User: The target is an ABM domain-containing protein from Solirubrobacterales, possibly just one domain of it, and the binder is a nanobody.

Target sequence: MYAVVRSYSGQGASEVFDLIEQKAKDVESLLSGVPGFVSYTAVRRDDGGVTVTVCKDKAGTDESTRRAAEFVKENASAPGNPPAITEGDAVVQFSS

Starting nanobody: QVQLQESGGGLVQPGGSLRLSCAASGRTESALYSSWFRQAPGKEREFVAVARGALSRTFYADSVQGRFTVSRDDAKNTVYLQMNSLKPEDTAVYYCAISLRYRRDGGYDYWGQGTQVTVSS

Co-folded model of the target and the binder:
Amino acid sequence: MYAVVRSYSGQGASEVFDLIEQKAKDVESLLSGVPGFVSYTAVRRDDGGVTVTVCKDKAGTDESTRRAAEFVKENASAPGNPPAITEGDAVVQFSS
Amino acid sequence: QVQLQESGGGLVQPGGSLRLSCAASGRTESALYSSWFRQAPGKEREFVAVARGALSRTFYADSVQGRFTVSRDDAKNTVYLQMNSLKPEDTAVYYCAISLRYRRDGGYDYWGQGTQVTVSS
């Protein structure tokens, strides 16, 4: 499995998380449709936050990044900073 | 500009129930936070309950946990507070508050005028 961490900070970052929370059902629909989608977590801080997406492979996480950028572009009131990307093999994952 | 109007307050006996409503006008977007606060005479305004985000995650003050339920109807731009097992200590003016965005200071963008709840024994 492969994971991408999208870190949002600075201009527009707080609005990104407002949108994620306000439109969480749309975000779920959008990302669950990515081939090989496994999980999504959004972690909010005062000035932005991080999202963690896990997919079967890198093609999936790359598509999730493209869809996330489109979601922000379509819904945000103004252009903001793109996220910083950290990605790699998901070597340990479990949930209850 | 958003205006909030609470309703449903009144006089009730201990153990009784009331449902407060808060109608929002002047907005077309769902609130990020929809909250209830209260203020008893001689006391500071205190948090009661909040519904957060589209998934309506809720949080309650310890003093009302298990007795009060916050909910909202986004189609009607209305937030509700169902108050059960009311106690004399719940006597206060109840205020609705909403924010359309996250605020670092924990504050709210819009406030209602308040509705009186009196629990008399």
């Amino acid at each position: 499995m492969y994971a991408v961490v999208r870190s949002y900070s600075g201009q527009g970052a707080s609005e990104v998380f407002d949108l994620i929370e306000q439109k969480a059902k749309d975000v779920e629909s959008l990302l669950s449709g990515v081939p090989g989608f496994v999980s999504y977590t959004a972690v909010r801080r005062d000035d932005g936050g991080v999202t963690v997406t896990v997919c079967k492979d890198k093609a999936g996480t790359d598509e999730s990044t493209r869809r996330a950028a489109e979601f922000v572009k379509e819904n945000a009131s103004a252009p903001g900073n793109p996220p910083a990307i950290t990605e790699g093999d998901a070597v340990v994952q479990f949930s209850s | 500009q958003v205006q909030l109007q609470e309703s449903g307050g009144g006089l009730v006996q201990p153990g009784g129930s009331l449902r407060l409503s808060c109608a929002a006008s002047g907005r077309t977007e769902s609130a990020l936070y929809s909250s209830w606060f209260r203020q008893a005479p001689g006391k500071e305004r205190e948090f009661v309950a909040v519904a957060r985000g589209a998934l309506s995650r809720t949080f309650y003050a310890d003093s009302v946990q298990g007795r009060f339920t916050v909910s909202r109807d986004d189609a009607k731009n209305t937030v509700y507070l169902q108050m059960n097992s009311l106690k004399p200590e719940d006597t206060a003016v109840y205020y609705c508050a909403i924010s359309l965005r996250y605020r670092r200071d924990g504050g709210y963008d819009y406030w209602g005028q308040g509705t009186q709840v009196t629990v008399s024994s």

Where does the nanobody sit?

Advisor: On a mostly helical, highly charged patch that includes the target's D18, E21, Q22, A24 and K25, with R44 on a strand and D46 nearby. All structures and binding outcomes here come from computation, not from measurement.

Nanobody numbering is sequential along the chain. In CDR1, its L32 lies against the target's D18, E21 and Q22. CDR2 meets the stretch from E21 to K25, while CDR3 reaches D18, Q22, R44 and D46.

User: Each step mutates the baseline, the best design so far. What does R52K do in CDR2?

Advisor: Predicted binding is much weaker. The binder's R52 forms a salt bridge with the target's E21, despite lying near the like-charged R44. With lysine, no reliable pose emerges. The charge is retained, so arginine's longer reach or its flat guanidinium group probably matters.

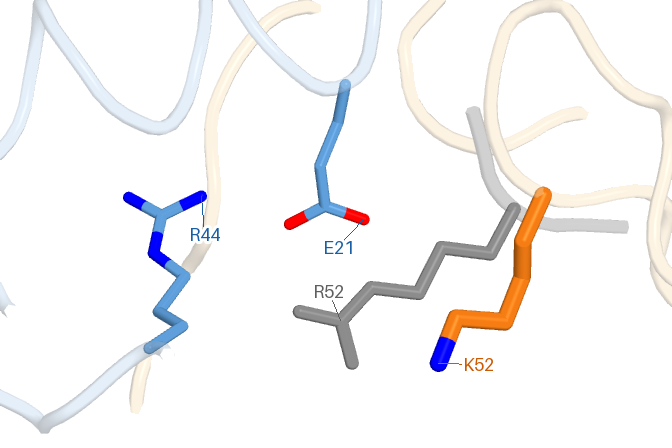
The binder's R52K beside the target's E21 and R44, with the old side chain gray, the new one orange and target residues blue. Only one of the repeated predictions is pictured each time, with dashes for its possible hydrogen bonds; the description keeps to bonds found in a majority of the models.

User: And A54W, in the same loop?

Advisor: The modelled interface deteriorates sharply. The binder's A54 rests against the target's Q22 and makes a backbone-to-backbone hydrogen bond with E21. The tryptophan variant cannot be placed with confidence, perhaps because a rigid double ring does not fit where the two backbones come so close.

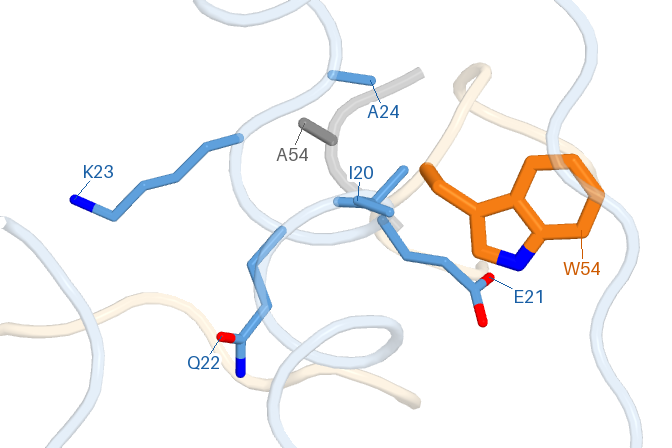
A54W laid onto the earlier pose, with target residues I20 through A24.

User: How about S30Y in CDR1 together with R104E in CDR3?

Advisor: Predicted binding is reduced, and the pose becomes uncertain. In the baseline, the binder's S30 only grazes the target's Q22, while R104 lies against D46. A glutamate might be repelled by that aspartate, but this pair cannot show which mutation is responsible.

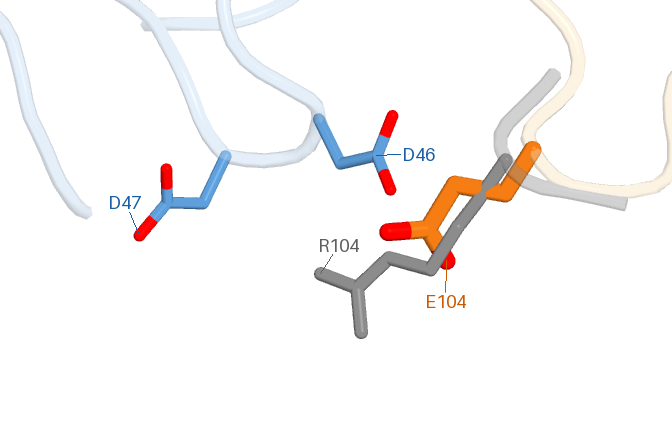
R104E near the target's D46 and D47.

User: What happens with R52H plus G53A?

Advisor: Predicted binding drops steeply, with no dependable pose. Histidine is shorter than arginine and mostly neutral, so it is unlikely to keep the salt bridge to the target's E21. The binder's G53 only brushes E21, though alanine could restrict the loop's shape. Either mutation may contribute.

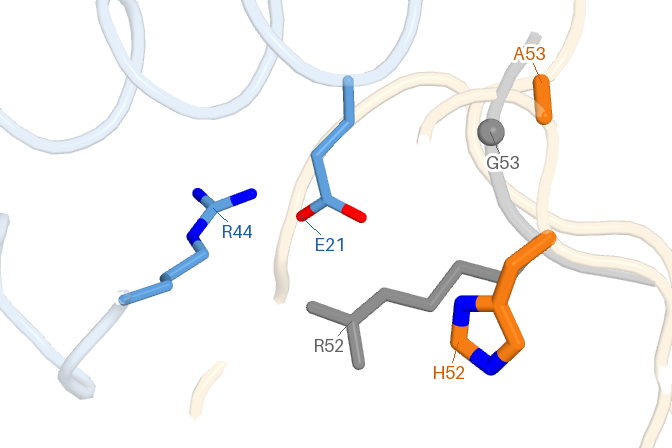
R52H and G53A laid onto the earlier pose, near the target's E21 and R44.

User: And R52H paired with A54Q?

Advisor: Again the modelled interface deteriorates badly, and the nanobody has no clear placement. Both positions contact the target's E21 in the baseline. Losing the arginine is the common thread with the previous step, so this says little about glutamine at 54.

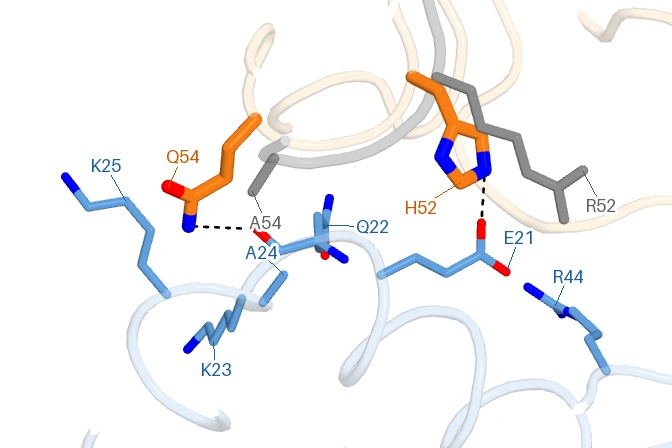
R52H and A54Q with the target's E21 through K25 and R44.

User: What does R104E do alone?

Advisor: It leaves predicted binding far weaker and the pose unresolved. An acid replaces the arginine that lay against the target's D46, so repulsion is plausible. The loss is larger than it is alongside S30Y, a difference the contacts do not explain.

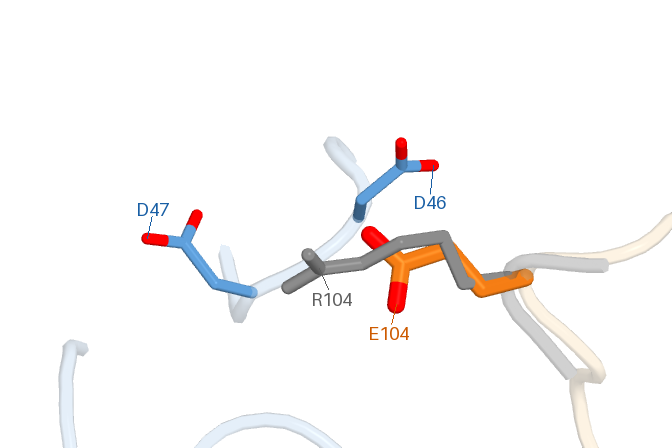
The single mutation R104E beside the target's D46 and D47.

User: What about Y102G in CDR3?

Advisor: Predicted binding is greatly reduced. The binder's Y102 lies against the target's R44 and D46 and hydrogen-bonds to D46, while its backbone bonds to D18. Glycine yields no convincing pose. It removes the side chain and adds flexibility, which may also unsettle that backbone bond.

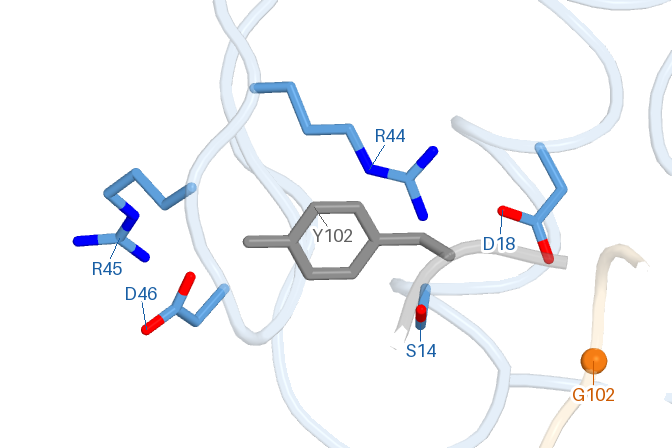
Y102G laid onto the earlier pose, with the target's S14, D18, R44, R45 and D46.

User: Suppose CDR3 takes both L100M and R104S.

Advisor: Predicted binding is essentially unchanged, so the starting design remains the baseline. The binder's M100 keeps leucine's backbone hydrogen bond to the target's Q22, and S104 still touches D46. A positive charge at 104 therefore seems dispensable, at least alongside M100.

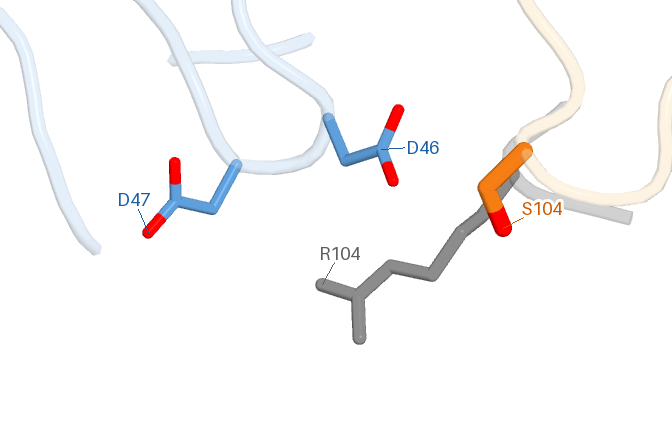
R104S near the target's D46 and D47.

User: How does R104H fare?

Advisor: Predicted binding is much weaker, and no trustworthy pose replaces the one with R104 against the target's D46. Lost charge alone is a poor explanation, since serine is tolerated in the previous step. The ring's shape may be awkward here, but the contacts do not settle it.

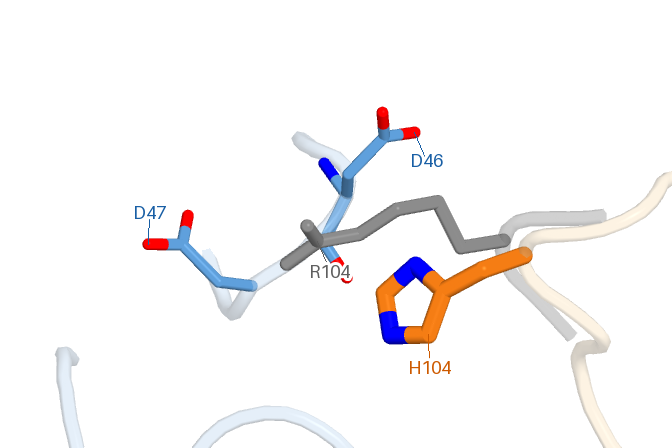
R104H near the target's D46 and D47.

User: And L100Y?

Advisor: The modelled interface improves, and this becomes the baseline. The binder's Y100 makes the same backbone hydrogen bond to the target's Q22 that leucine does, so the contacts do not account for the gain. The larger ring might help support the loop.

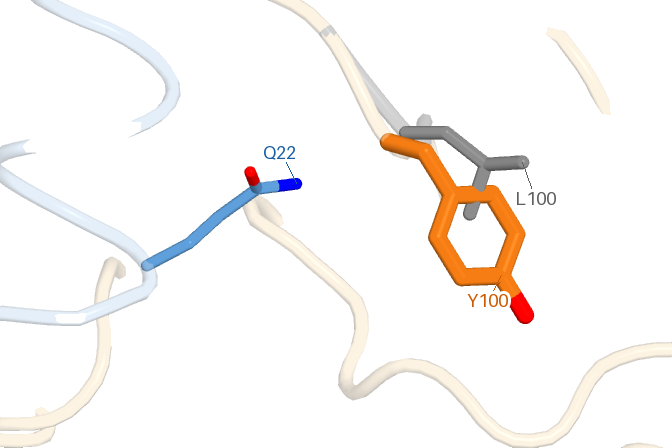
L100Y beside the target's Q22.

User: With Y100 carried forward, what do L32H and G53K do?

Advisor: Together they reduce predicted binding severely, leaving the pose in doubt. The binder's L32 sits against the target's D18, E21 and Q22, whose side chains have nonpolar stems that a polar ring may cover less well. Lysine also puts a long side chain where glycine had none, beside E21. Their effects cannot be separated.

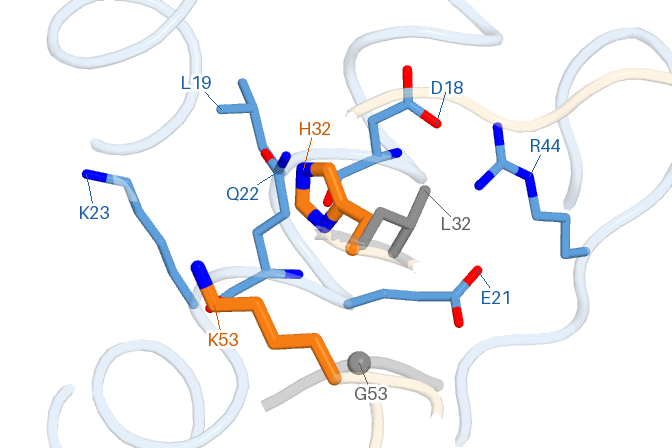
L32H and G53K laid onto the earlier pose, with the target's D18, L19, E21, Q22, K23 and R44.

User: What about S30A with R101S?

Advisor: Predicted binding is weaker. Before and after, the binder's position 30 makes only glancing contact with the target's Q22, as 101 does with D18, so the contacts offer no explanation. Losing a hydroxyl, or a positive charge near D18, could matter.

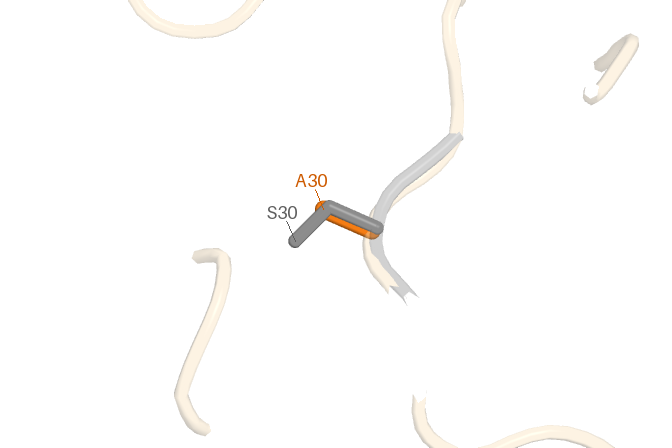
S30A, with no target residue close enough to be drawn.

User: What if the tyrosine at 100 is swapped, in Y100H?

Advisor: The modelled interface deteriorates greatly, with no reliable pose. The baseline's hydrogen bond to the target's Q22 comes from the backbone, yet the side chain evidently matters. Leucine, methionine and tyrosine all support a pose, suggesting that histidine is too polar here.

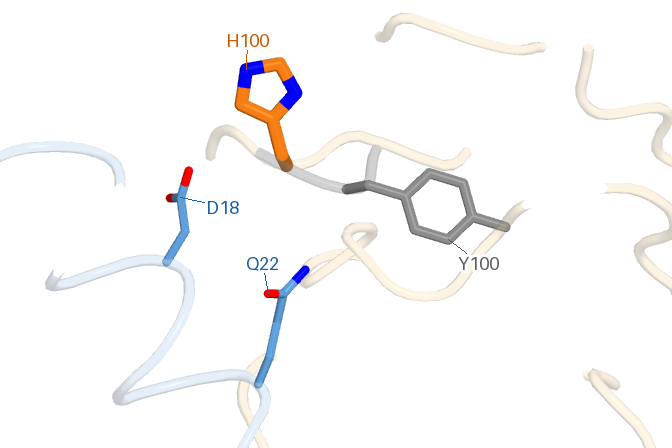
Y100H laid onto the earlier pose, near the target's D18 and Q22.

User: And Y102T?

Advisor: Predicted binding is improved, so T102 joins Y100 in the baseline. Threonine keeps the backbone bond to the target's D18 and trades tyrosine's packing and its bond to D46 for hydrogen bonds to D18 and R44. Unlike glycine, it offers a hydroxyl and restrains the backbone, which may explain their different outcomes.

Other contacts shift too. The binder's S30 gains a backbone bond to Q22 while Y100 loses its own, L55 leaves K25, and R104 leaves D46.

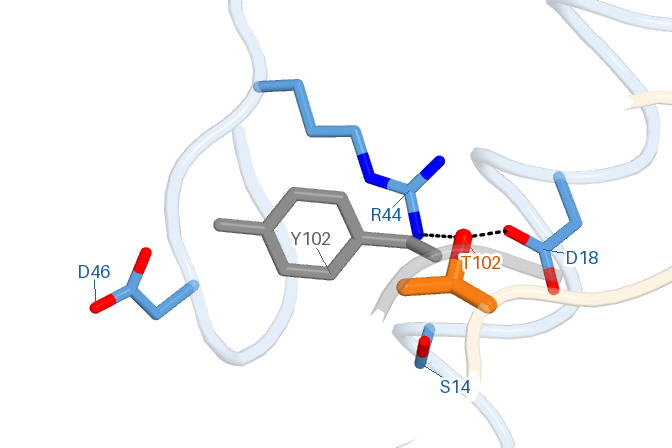
Y102T with the target's S14, D18, R44 and D46.

User: What comes of S30N with A54Q?

Advisor: Predicted binding is stronger, and both mutations enter the baseline. The binder's N30 keeps the backbone bond to the target's Q22. Q54 keeps the backbone bond with E21, now lies along K23 and K25, and hydrogen-bonds to the backbone of A24 and K25. The binder's L55 also regains K25.

A flexible amide can plausibly reach backbone groups that alanine cannot, without tryptophan's bulk. The new contacts point to Q54, though neither mutation is tested alone. Its earlier poor showing probably reflects its partner, R52H.

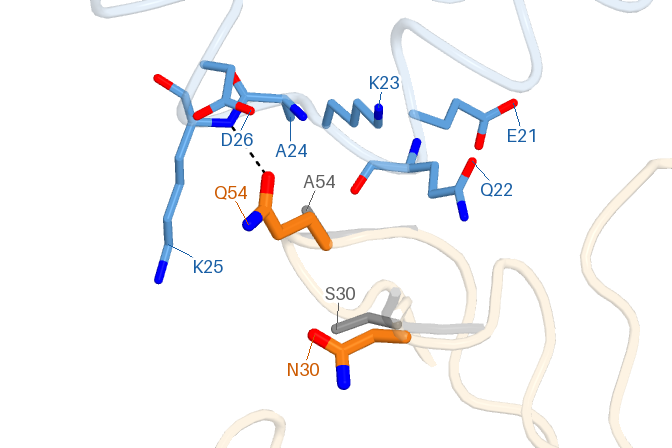
A54Q and S30N, with target residues E21 through D26.

User: How does R52Y do on that baseline?

Advisor: Predicted binding falls heavily, and the pose is no longer dependable. Tyrosine is large and can hydrogen-bond, but it cannot replace the salt bridge to the target's E21. R52 stays.

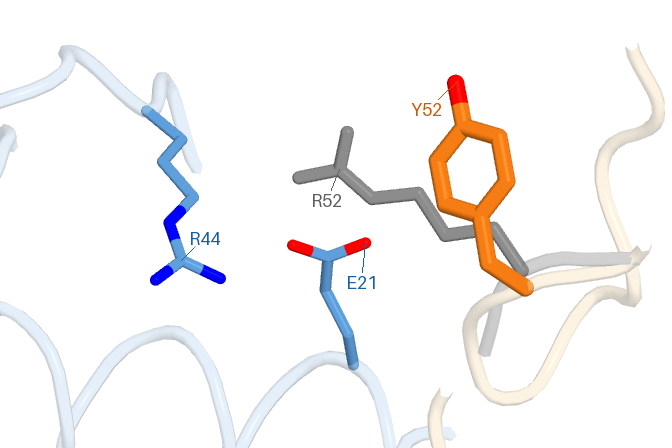
R52Y laid onto the earlier pose, near the target's E21 and R44.

User: Which design comes out best overall?

Advisor: The one carrying S30N, A54Q, L100Y and Y102T. Its predicted binding is far stronger than the starting design's, though the modelled interface is only moderately confident.

Final nanobody: QVQLQESGGGLVQPGGSLRLSCAASGRTENALYSSWFRQAPGKEREFVAVARGQLSRTFYADSVQGRFTVSRDDAKNTVYLQMNSLKPEDTAVYYCAISYRTRRDGGYDYWGQGTQVTVSS

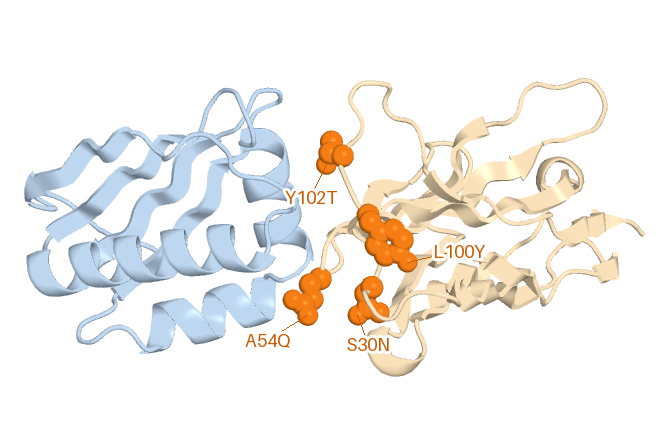
The final complex, with the target pale blue, the binder pale orange and side chains that differ from the start as orange spheres.

User: So what does this target want from a binder?

Advisor: The predictions favor arginine at binder position 52, paired with the target's E21, and a compact threonine at 102, bonding to D18 and R44. They favor glutamine at 54, reaching the backbone of A24 and K25, in combination with N30, whose backbone bonds to Q22. Leucines at 32 and 55 supply packing against D18, E21 and Q22 and against A24 and K25, respectively. Tyrosine does best at 100, for reasons the contacts leave open.

They disfavor lysine or tyrosine at 52, tryptophan at 54, histidine at 100, glycine at 102, and glutamate or histidine at 104. R52H and the mutations at 32 and 53 also fare poorly, though only in pairs. Overall, the modelled site rewards a well-placed salt bridge and short-range hydrogen bonds along its charged helical surface.